# Nanobody substitutions against a MarR family transcriptional regulator

Target, a MarR family transcriptional regulator from Actinomycetes: MGIVTALVRSTFLVNAVYSESAREHGITMPQGQLLCVLMGRPYGMTELGAVLRLAKSSLTGLVDRTERNGLVRREPDPRDTRAVLVALTPEGKRLAGEFYAETCRRIEQLPAGLDAADRDRLADLLGRVVTDNEVPPVFLDR

Starting nanobody, numbered sequentially along the chain shown: QVQLQESGGGLVQAGGSLRLSCAASGSLSNTNLAGWYRQAPGKQREFVAISIRDSPIYAGSVKGRFTISRDNAKNTVYLQMNSLEPEDTAVYYCNVLKDDVDYWGQGTQVTVSA

The predicted pose of the binder on its target:
Amino acid sequence: MGIVTALVRSTFLVNAVYSESAREHGITMPQGQLLCVLMGRPYGMTELGAVLRLAKSSLTGLVDRTERNGLVRREPDPRDTRAVLVALTPEGKRLAGEFYAETCRRIEQLPAGLDAADRDRLADLLGRVVTDNEVPPVFLDR
Amino acid sequence: QVQLQESGGGLVQAGGSLRLSCAASGSLSNTNLAGWYRQAPGKQREFVAISIRDSPIYAGSVKGRFTISRDNAKNTVYLQMNSLEPEDTAVYYCNVLKDDVDYWGQGTQVTVSA
């Protein structure tokens, strides 16, 4: 299997884990991704769209649904009262933490067939690819 | 109601260590989430470390240098900070989520000099 197929199929593998974990926590995969990004800090809508790589209409719908579920809220930016931030509610923080921890646990199991040296090498090489391509902080660093 | 009091902040040279403590006035048993956030001047408060059911999660900038722990018998959350850098200079806040209520301490200043 060449590098192109390996990378493409790896996205399907990781997305499957995300989707199943999200379903078991009563959220959609896009909601799970939104919550994990917001665990780090609140974001403005423009920045959030860039990080999640979502068009404005899709992001607005996602935030609206997630706010309706009581997991996020829009609040004024204390540094610029004309700006609006999206932030986790207390319930959203609890759910985000639980979803993140379980998803990490499942992702850590995926390379179980590799020994420790190969697992560390794979993480180092993928980390270099991610860094060189300036991937946004869509998942907390473990 | 839970009240949180941070301690252990101060001035330290780069490369040094500090240990922050967060004493809770009530039981930390059955808390789902306890953690540390920080806020540098002119920046948003940001995640540093969170303990979820004894599973730690760290911000990438502190992983390998900081360790979160908690002692439910003492109602205390700790943050061990090693290999401190000037970029770690901030007010550090303790946070506990108990019974769906978010509790915050008043913060403790950590200053790392070059």

The structures and the effects on binding described here are all computed, and real binding may differ.

Round 1. Consider p.Asp100Asn, which was predicted to worsen binding greatly; the parent sequence, here the starting nanobody, stayed in place. Asp100 sits in CDR3, where it formed a salt bridge with target Arg94, although it also lay close to the like-charged target Glu91. The model could not place the Asn100 variant with confidence, so its new contacts are unknown. Asparagine is similar in size to aspartate but uncharged, so the loss of the negative charge facing Arg94 probably mattered more than any relief from Glu91.

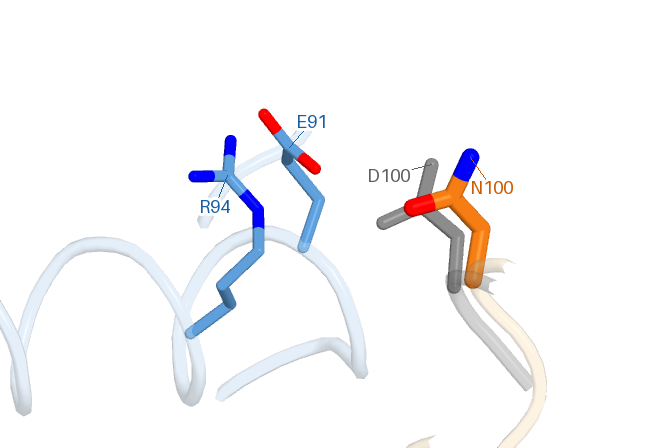
p.Asp100Asn laid onto the earlier design's pose, near target Glu91 and Arg94, with the old side chain in gray, the new one in orange and the target in blue. Dashes in these pictures mark polar contacts in a single prediction; some don't hold up in repeat predictions, and the text doesn't count them.

Round 2. Note re p.Asn32Trp, p.Ile52Asn and p.Arg53Lys, made together: the model expected much weaker affinity for the target, and the parent sequence was kept. In the parent, Asn32 in CDR1 rested against target Arg94. In CDR2, Ile52 lay against target Gly97, and Arg53 formed a salt bridge with target Glu98. None of the three replacements could be positioned reliably. Lysine keeps the positive charge of arginine, whereas asparagine puts a polar group where Ile52 had been greasy, which may have been part of the cost. The three changes cannot be separated.

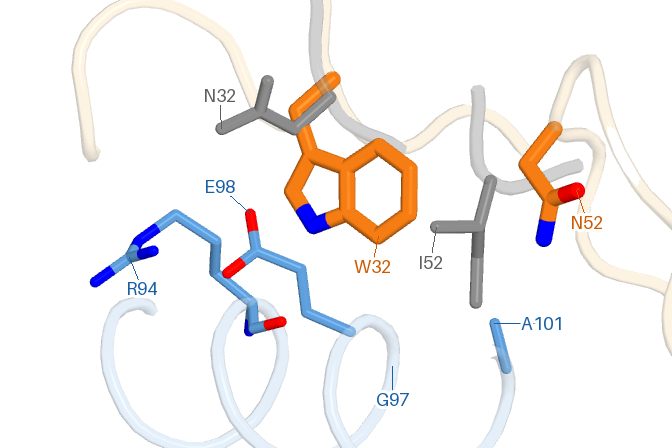
p.Asn32Trp and p.Ile52Asn laid onto the earlier design's pose, near target Arg94, Gly97, Glu98 and Ala101.

Round 3. Entry for the variant with p.Ser55Leu and p.Ile57Ser, both in CDR2. Verdict: a better binder than the parent sequence, by prediction, and so the new parent. Ser55 had made no lasting contact with the target; Leu55 lay against target Ala101, Cys104 and Arg142. Ile57 had covered target Tyr100 and Leu140, and Ser57 still touched both while adding a hydrogen bond to Tyr100. Nearby, Ile52 came to rest on Tyr100, and the backbone of Tyr58 hydrogen-bonded to that of target Asp141. The larger hydrophobic side chain at 55 probably helped, but this round did not separate it from the change at 57.

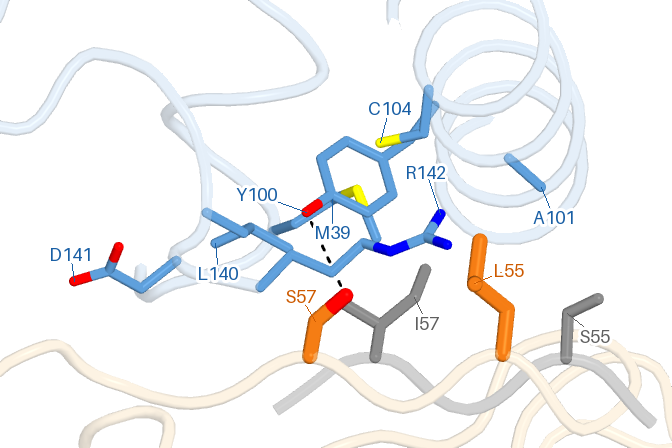
p.Ser55Leu and p.Ile57Ser, with target Met39, Tyr100, Ala101, Cys104, Leu140, Asp141 and Arg142.

Round 4. Consider p.Leu55Ile, which was expected to worsen binding greatly, leaving the parent sequence unchanged. Leu55 had touched target Ala101, Cys104 and Arg142, but Ile55 kept only Ala101. Two framework contacts also went: the hydrogen bond from Gln44 to the backbone of target Pro42, and the contact between Lys63 and target Asp141. Leucine and isoleucine are equally greasy but branch at different points, so the shape of the side chain, rather than its hydrophobicity, is the likelier reason.

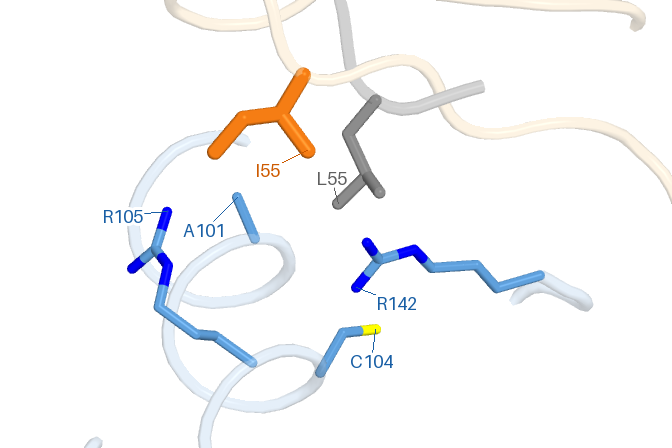
p.Leu55Ile, with target Ala101, Cys104, Arg105 and Arg142.

Round 5. Note re p.Ser57Ile: predicted affinity for the target stayed about the same, and the parent sequence was retained. Ile57 gave up the hydrogen bond to target Tyr100 but still lay against Tyr100 and Leu140. Ile52 no longer reached Tyr100, Tyr58 lost its backbone hydrogen bond with target Asp141, and Lys63 moved off Asp141. Despite those losses the prediction held level, perhaps because isoleucine's extra hydrophobic surface made up for them.

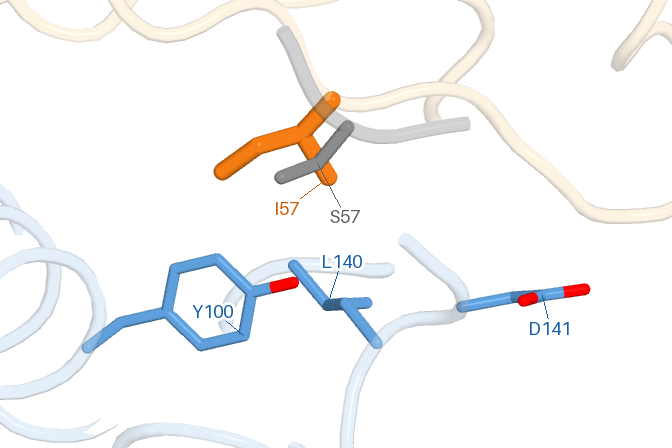
p.Ser57Ile, with target Tyr100, Leu140 and Asp141.

Round 6. Entry for the variant with p.Asn32Lys in CDR1 and p.Ile50Val in CDR2. Verdict: a severely impaired binder, as modelled, so the parent sequence stood. Asn32 had rested against target Arg94, while Ile50 made only light contact with target Met39 and Leu140. Neither new side chain could be placed dependably. Lysine would bring a positive charge towards Arg94, which already carries one, so repulsion is a reasonable suspicion. Valine is only slightly smaller than isoleucine, but its share of the loss remains unknown.

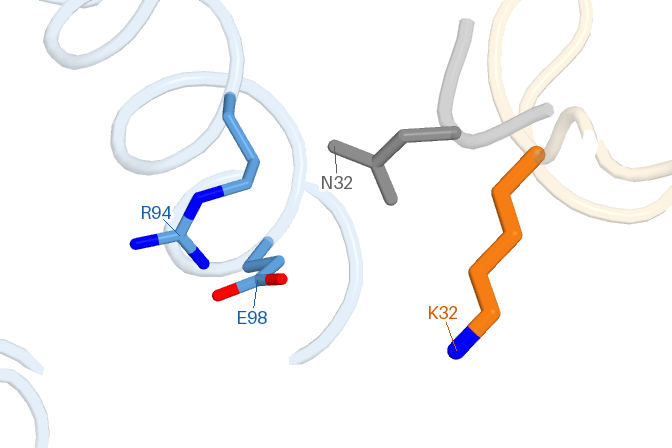
p.Asn32Lys laid onto the earlier design's pose, near target Arg94 and Glu98.

Round 7. Consider p.Pro56Glu, which was predicted to improve binding and became the new parent sequence. Pro56, in CDR2, had only grazed target Arg142; at Glu56 the binder's backbone hydrogen-bonded to that residue. Gln44 also settled against target Arg41, and the side chain of Ser57 hydrogen-bonded to the backbone of target Asp141. In exchange, Ser57 left target Leu140 and Lys63 left Asp141. Proline's backbone has less capacity for hydrogen bonding than that of other residues, so replacing it may have made the new bond possible. The contacts show no salt bridge from the glutamate side chain.

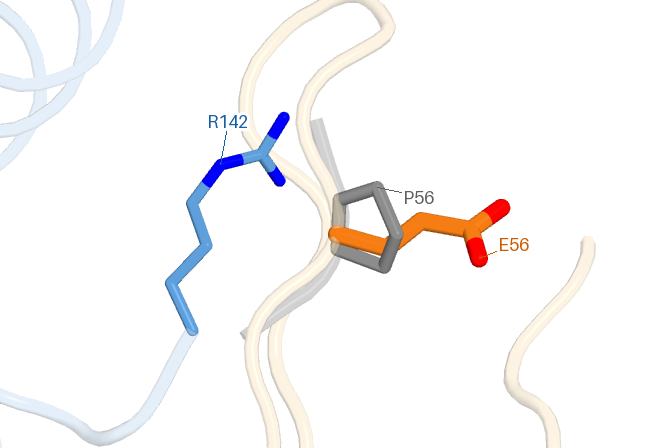
p.Pro56Glu, with target Arg142.

Round 8. Note re p.Ser57Gln in CDR2 with p.Asn95Asp in CDR3: the pair was predicted to weaken affinity for the target, and the parent sequence was kept. Gln57 preserved the hydrogen bond and contact with target Tyr100 but lost the bond to the backbone of target Asp141. At 95, a hydrogen bond to target Lys93 became a salt bridge, which alone might have looked favorable. Elsewhere, Leu33 left Lys93, Leu55 left target Arg142, and the backbone bond from Glu56 to Arg142 disappeared. These scattered losses may have outweighed the added charge pairing, though the two substitutions were not tested apart.

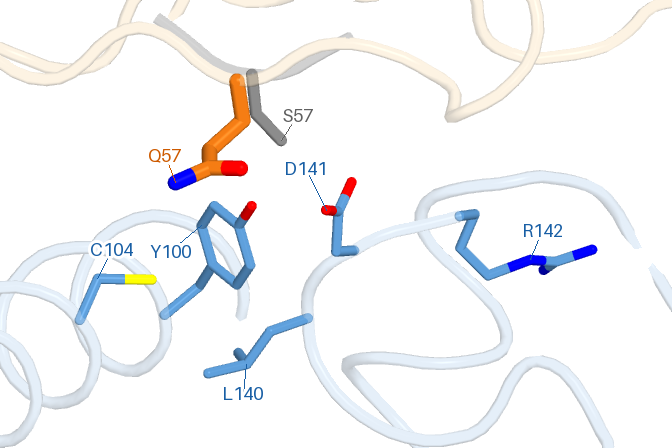
p.Ser57Gln, with target Tyr100, Cys104, Leu140, Asp141 and Arg142.

Round 9. Entry for the variant with p.Leu55Lys, p.Tyr58Lys and p.Asp100Tyr. Verdict: a far poorer binder by prediction, with the parent sequence carried on. Leu55 had covered target Tyr100, Ala101, Cys104 and Arg142; Tyr58 had shared a backbone hydrogen bond with target Asp141; and Asp100 had held its salt bridge with target Arg94. The model gave no trustworthy placement for any of the three replacements. Tyrosine, like the asparagine tried earlier, removes the negative charge opposite Arg94, which could account for much of the loss, but the lysines may have contributed too.

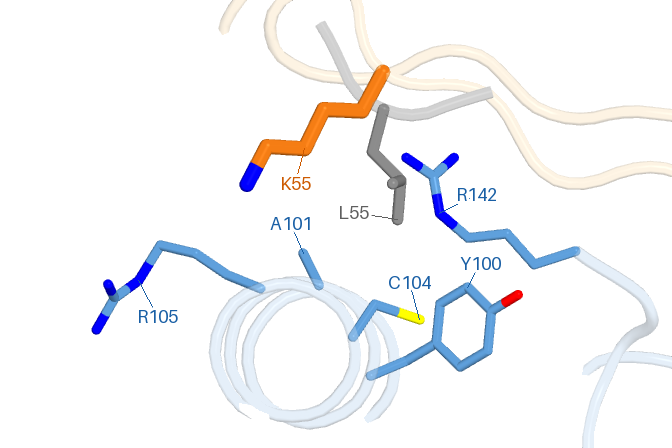
p.Leu55Lys laid onto the earlier design's pose, near target Tyr100, Ala101, Cys104, Arg105 and Arg142.

Round 10. Consider p.Leu33Ile, p.Leu55Ser and p.Ser57Ile together, a combination predicted to worsen binding; the parent sequence remained. In CDR1, residue 33 shifted from target Lys93 to Arg94. Ser55 only skimmed target Ala101 and Arg142, where Leu55 had also covered Tyr100 and Cys104. Ile57 kept its contact with Tyr100 but lost both hydrogen bonds made by Ser57. Tyr37 exchanged a bond to the backbone of target Met39 for one to Lys93, Ile52 gained contact with target Glu98, and the contacts of Gln44 with Arg41 and of the Glu56 backbone with Arg142 were lost. Serine is probably too small and polar to replace leucine at 55, although the combination leaves this unproven.

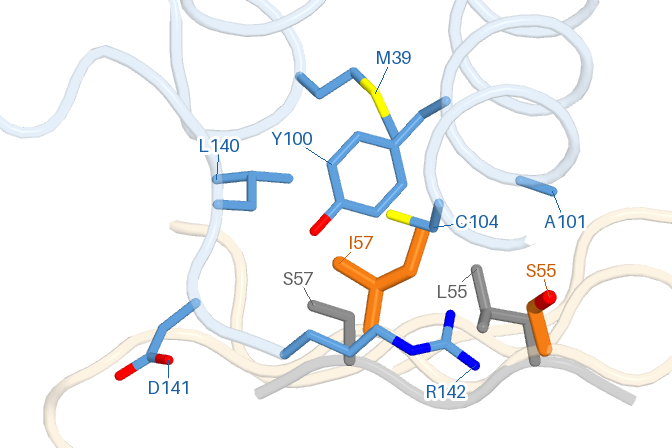
p.Leu55Ser and p.Ser57Ile, with target Met39, Tyr100, Ala101, Cys104, Leu140, Asp141 and Arg142.

Round 11. Note re p.Leu33Trp, p.Arg53Ile and p.Ser57Pro: together they were predicted to improve affinity for the target greatly, and this variant became the parent sequence. Trp33 covered target Met39 and Gly97 as well as Lys93, the only one of these that Leu33 had touched. Arg53 had by then only brushed target Glu98; Ile53 lay against Glu98 and Ala101. Pro57 gave up the hydrogen bonds of Ser57 but touched Tyr100 and Leu140. Asp102 also gained contact with Lys93, while the Glu56 backbone bond to Arg142 was lost. The wider hydrophobic coverage probably outweighed the lost hydrogen bonds, but no single substitution can claim the gain.

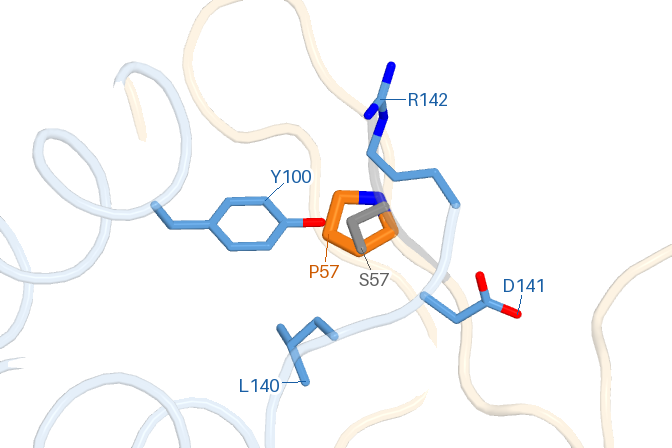
p.Ser57Pro, with target Tyr100, Leu140, Asp141 and Arg142.

Round 12. Entry for the variant with p.Asp100Lys and p.Asp102Gly, both in CDR3. Verdict: a drastically impaired binder in the prediction, so the parent sequence held. Asp100 had paired with target Arg94, and Asp102 had paired with target Lys93 while also resting on target Pro90. No reliable position emerged for either replacement. Lysine reverses the charge facing Arg94 and glycine removes the one facing Lys93, so lost attraction and new repulsion are the likely causes.

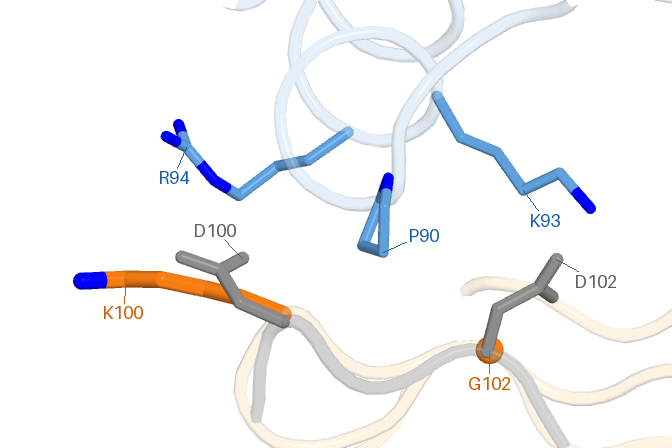
p.Asp100Lys and p.Asp102Gly laid onto the earlier design's pose, near target Pro90, Lys93 and Arg94.

Round 13. Consider p.Asp100Ser with p.Asp102Ser, which was also expected to worsen binding greatly; the parent sequence did not change. The same two salt bridges, to target Arg94 and Lys93, were at stake, and again the model could not settle the new side chains. Serine is polar but neutral, so polarity without negative charge was probably not enough here. How much belongs to position 102 is still open.

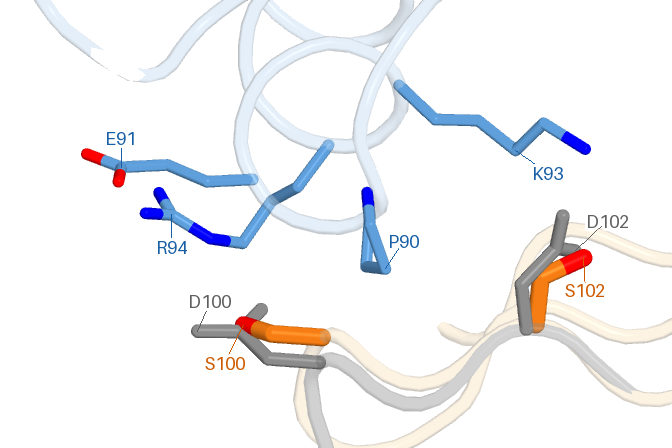
p.Asp100Ser and p.Asp102Ser laid onto the earlier design's pose, near target Pro90, Glu91, Lys93 and Arg94.

Round 14. Note re p.Ile50Leu, p.Ile52Val and p.Leu55Arg, all in CDR2: predicted affinity for the target was left about as it was, and the parent sequence was retained. Leu50 touched target Met39 and Leu140 as lightly as Ile50 had. Val52 kept target Gly97 but lost Tyr100. Arg55 held on to Tyr100, Ala101 and Cys104, gave up Arg142, and formed a salt bridge with target Glu108. That new charge pairing may have offset the lost contacts.

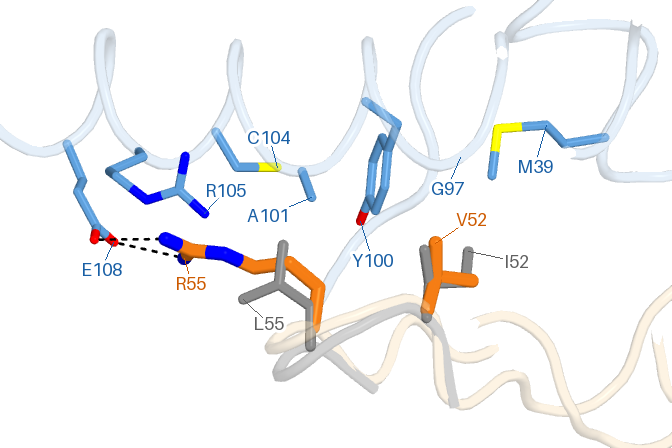
p.Ile52Val and p.Leu55Arg, with target Met39, Gly97, Tyr100, Ala101, Cys104, Arg105 and Glu108.

Round 15. Entry for the variant with p.Ile50Val, p.Leu97Val and p.Asp100Gly. Verdict: a much weaker binder, as computed, and the parent sequence stayed. Val50 lost the light contacts of Ile50. In CDR3, Leu97 had covered target Pro90, Lys93 and Arg94, whereas the smaller Val97 kept only Lys93. Gly100 merely grazed Pro90, and the salt bridge to Arg94 was gone. The missing charge at 100 is again a likely contributor, alongside the reduced hydrophobic cover at 97.

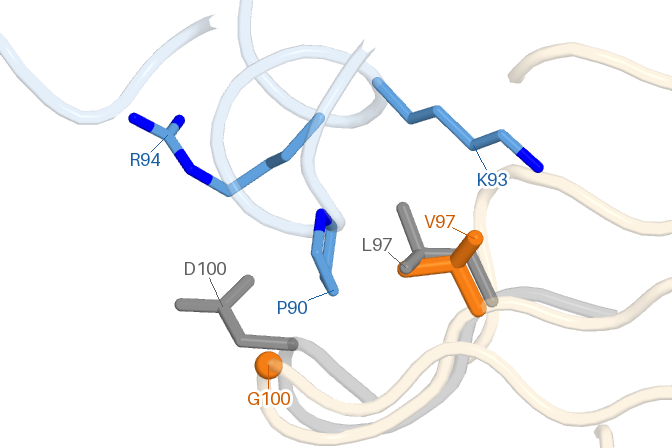
p.Leu97Val and p.Asp100Gly, with target Pro90, Lys93 and Arg94.

The best design overall was the parent sequence set in round 11, predicted to bind far better than the starting nanobody. It carried Trp33, Ile53, Leu55, Glu56 and Pro57.

Best design: QVQLQESGGGLVQAGGSLRLSCAASGSLSNTNWAGWYRQAPGKQREFVAISIIDLEPYAGSVKGRFTISRDNAKNTVYLQMNSLEPEDTAVYYCNVLKDDVDYWGQGTQVTVSA

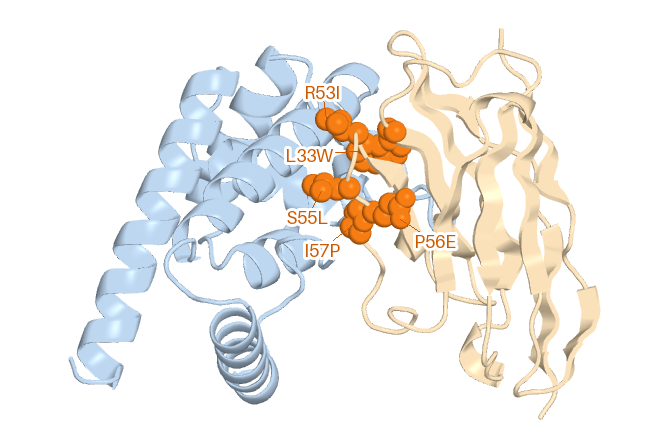
The whole final complex, with the target in pale blue, the nanobody in pale orange, and the side chains that differ from the start as orange spheres.

What this target wants, as far as the predictions go, is negative charge from CDR3 and well-shaped hydrophobic cover from CDR1 and CDR2. Position 100 gave the most consistent signal. Aspartate faces target Arg94, and every variant that replaced it was predicted to be far worse, including the one that changed nothing else. Asp102, opposite Lys93, looks worth keeping for the same reason, but it was changed only alongside Asp100. Asn95 and Leu97 complete this patch, and the evidence for both comes from combinations.

Along the helix bearing Gly97, Tyr100, Ala101 and Cys104, the predictions favor leucine at 55. Isoleucine there was costly on its own, while arginine was tolerated in company with other changes. Tryptophan at 33 and isoleucine at 53 belong to the most favorable combination, though their separate worth is unknown. Position 52 appears to suit a hydrophobic residue. Position 57 is more forgiving: serine and isoleucine came out about equal, and proline sits in the best design. Glutamate at 56 was favored over proline, even though its backbone bond to Arg142 did not persist.

The framework residues Gln44, Phe47 and Lys63 contact Arg41, Gly40 and Arg142 of the target; they were never varied, so keeping them is the cautious choice. The predictions advise most strongly against losing the negative charge at 100, and they also caution against isoleucine at 55 and, less certainly, added positive charge near Lys93 and Arg94.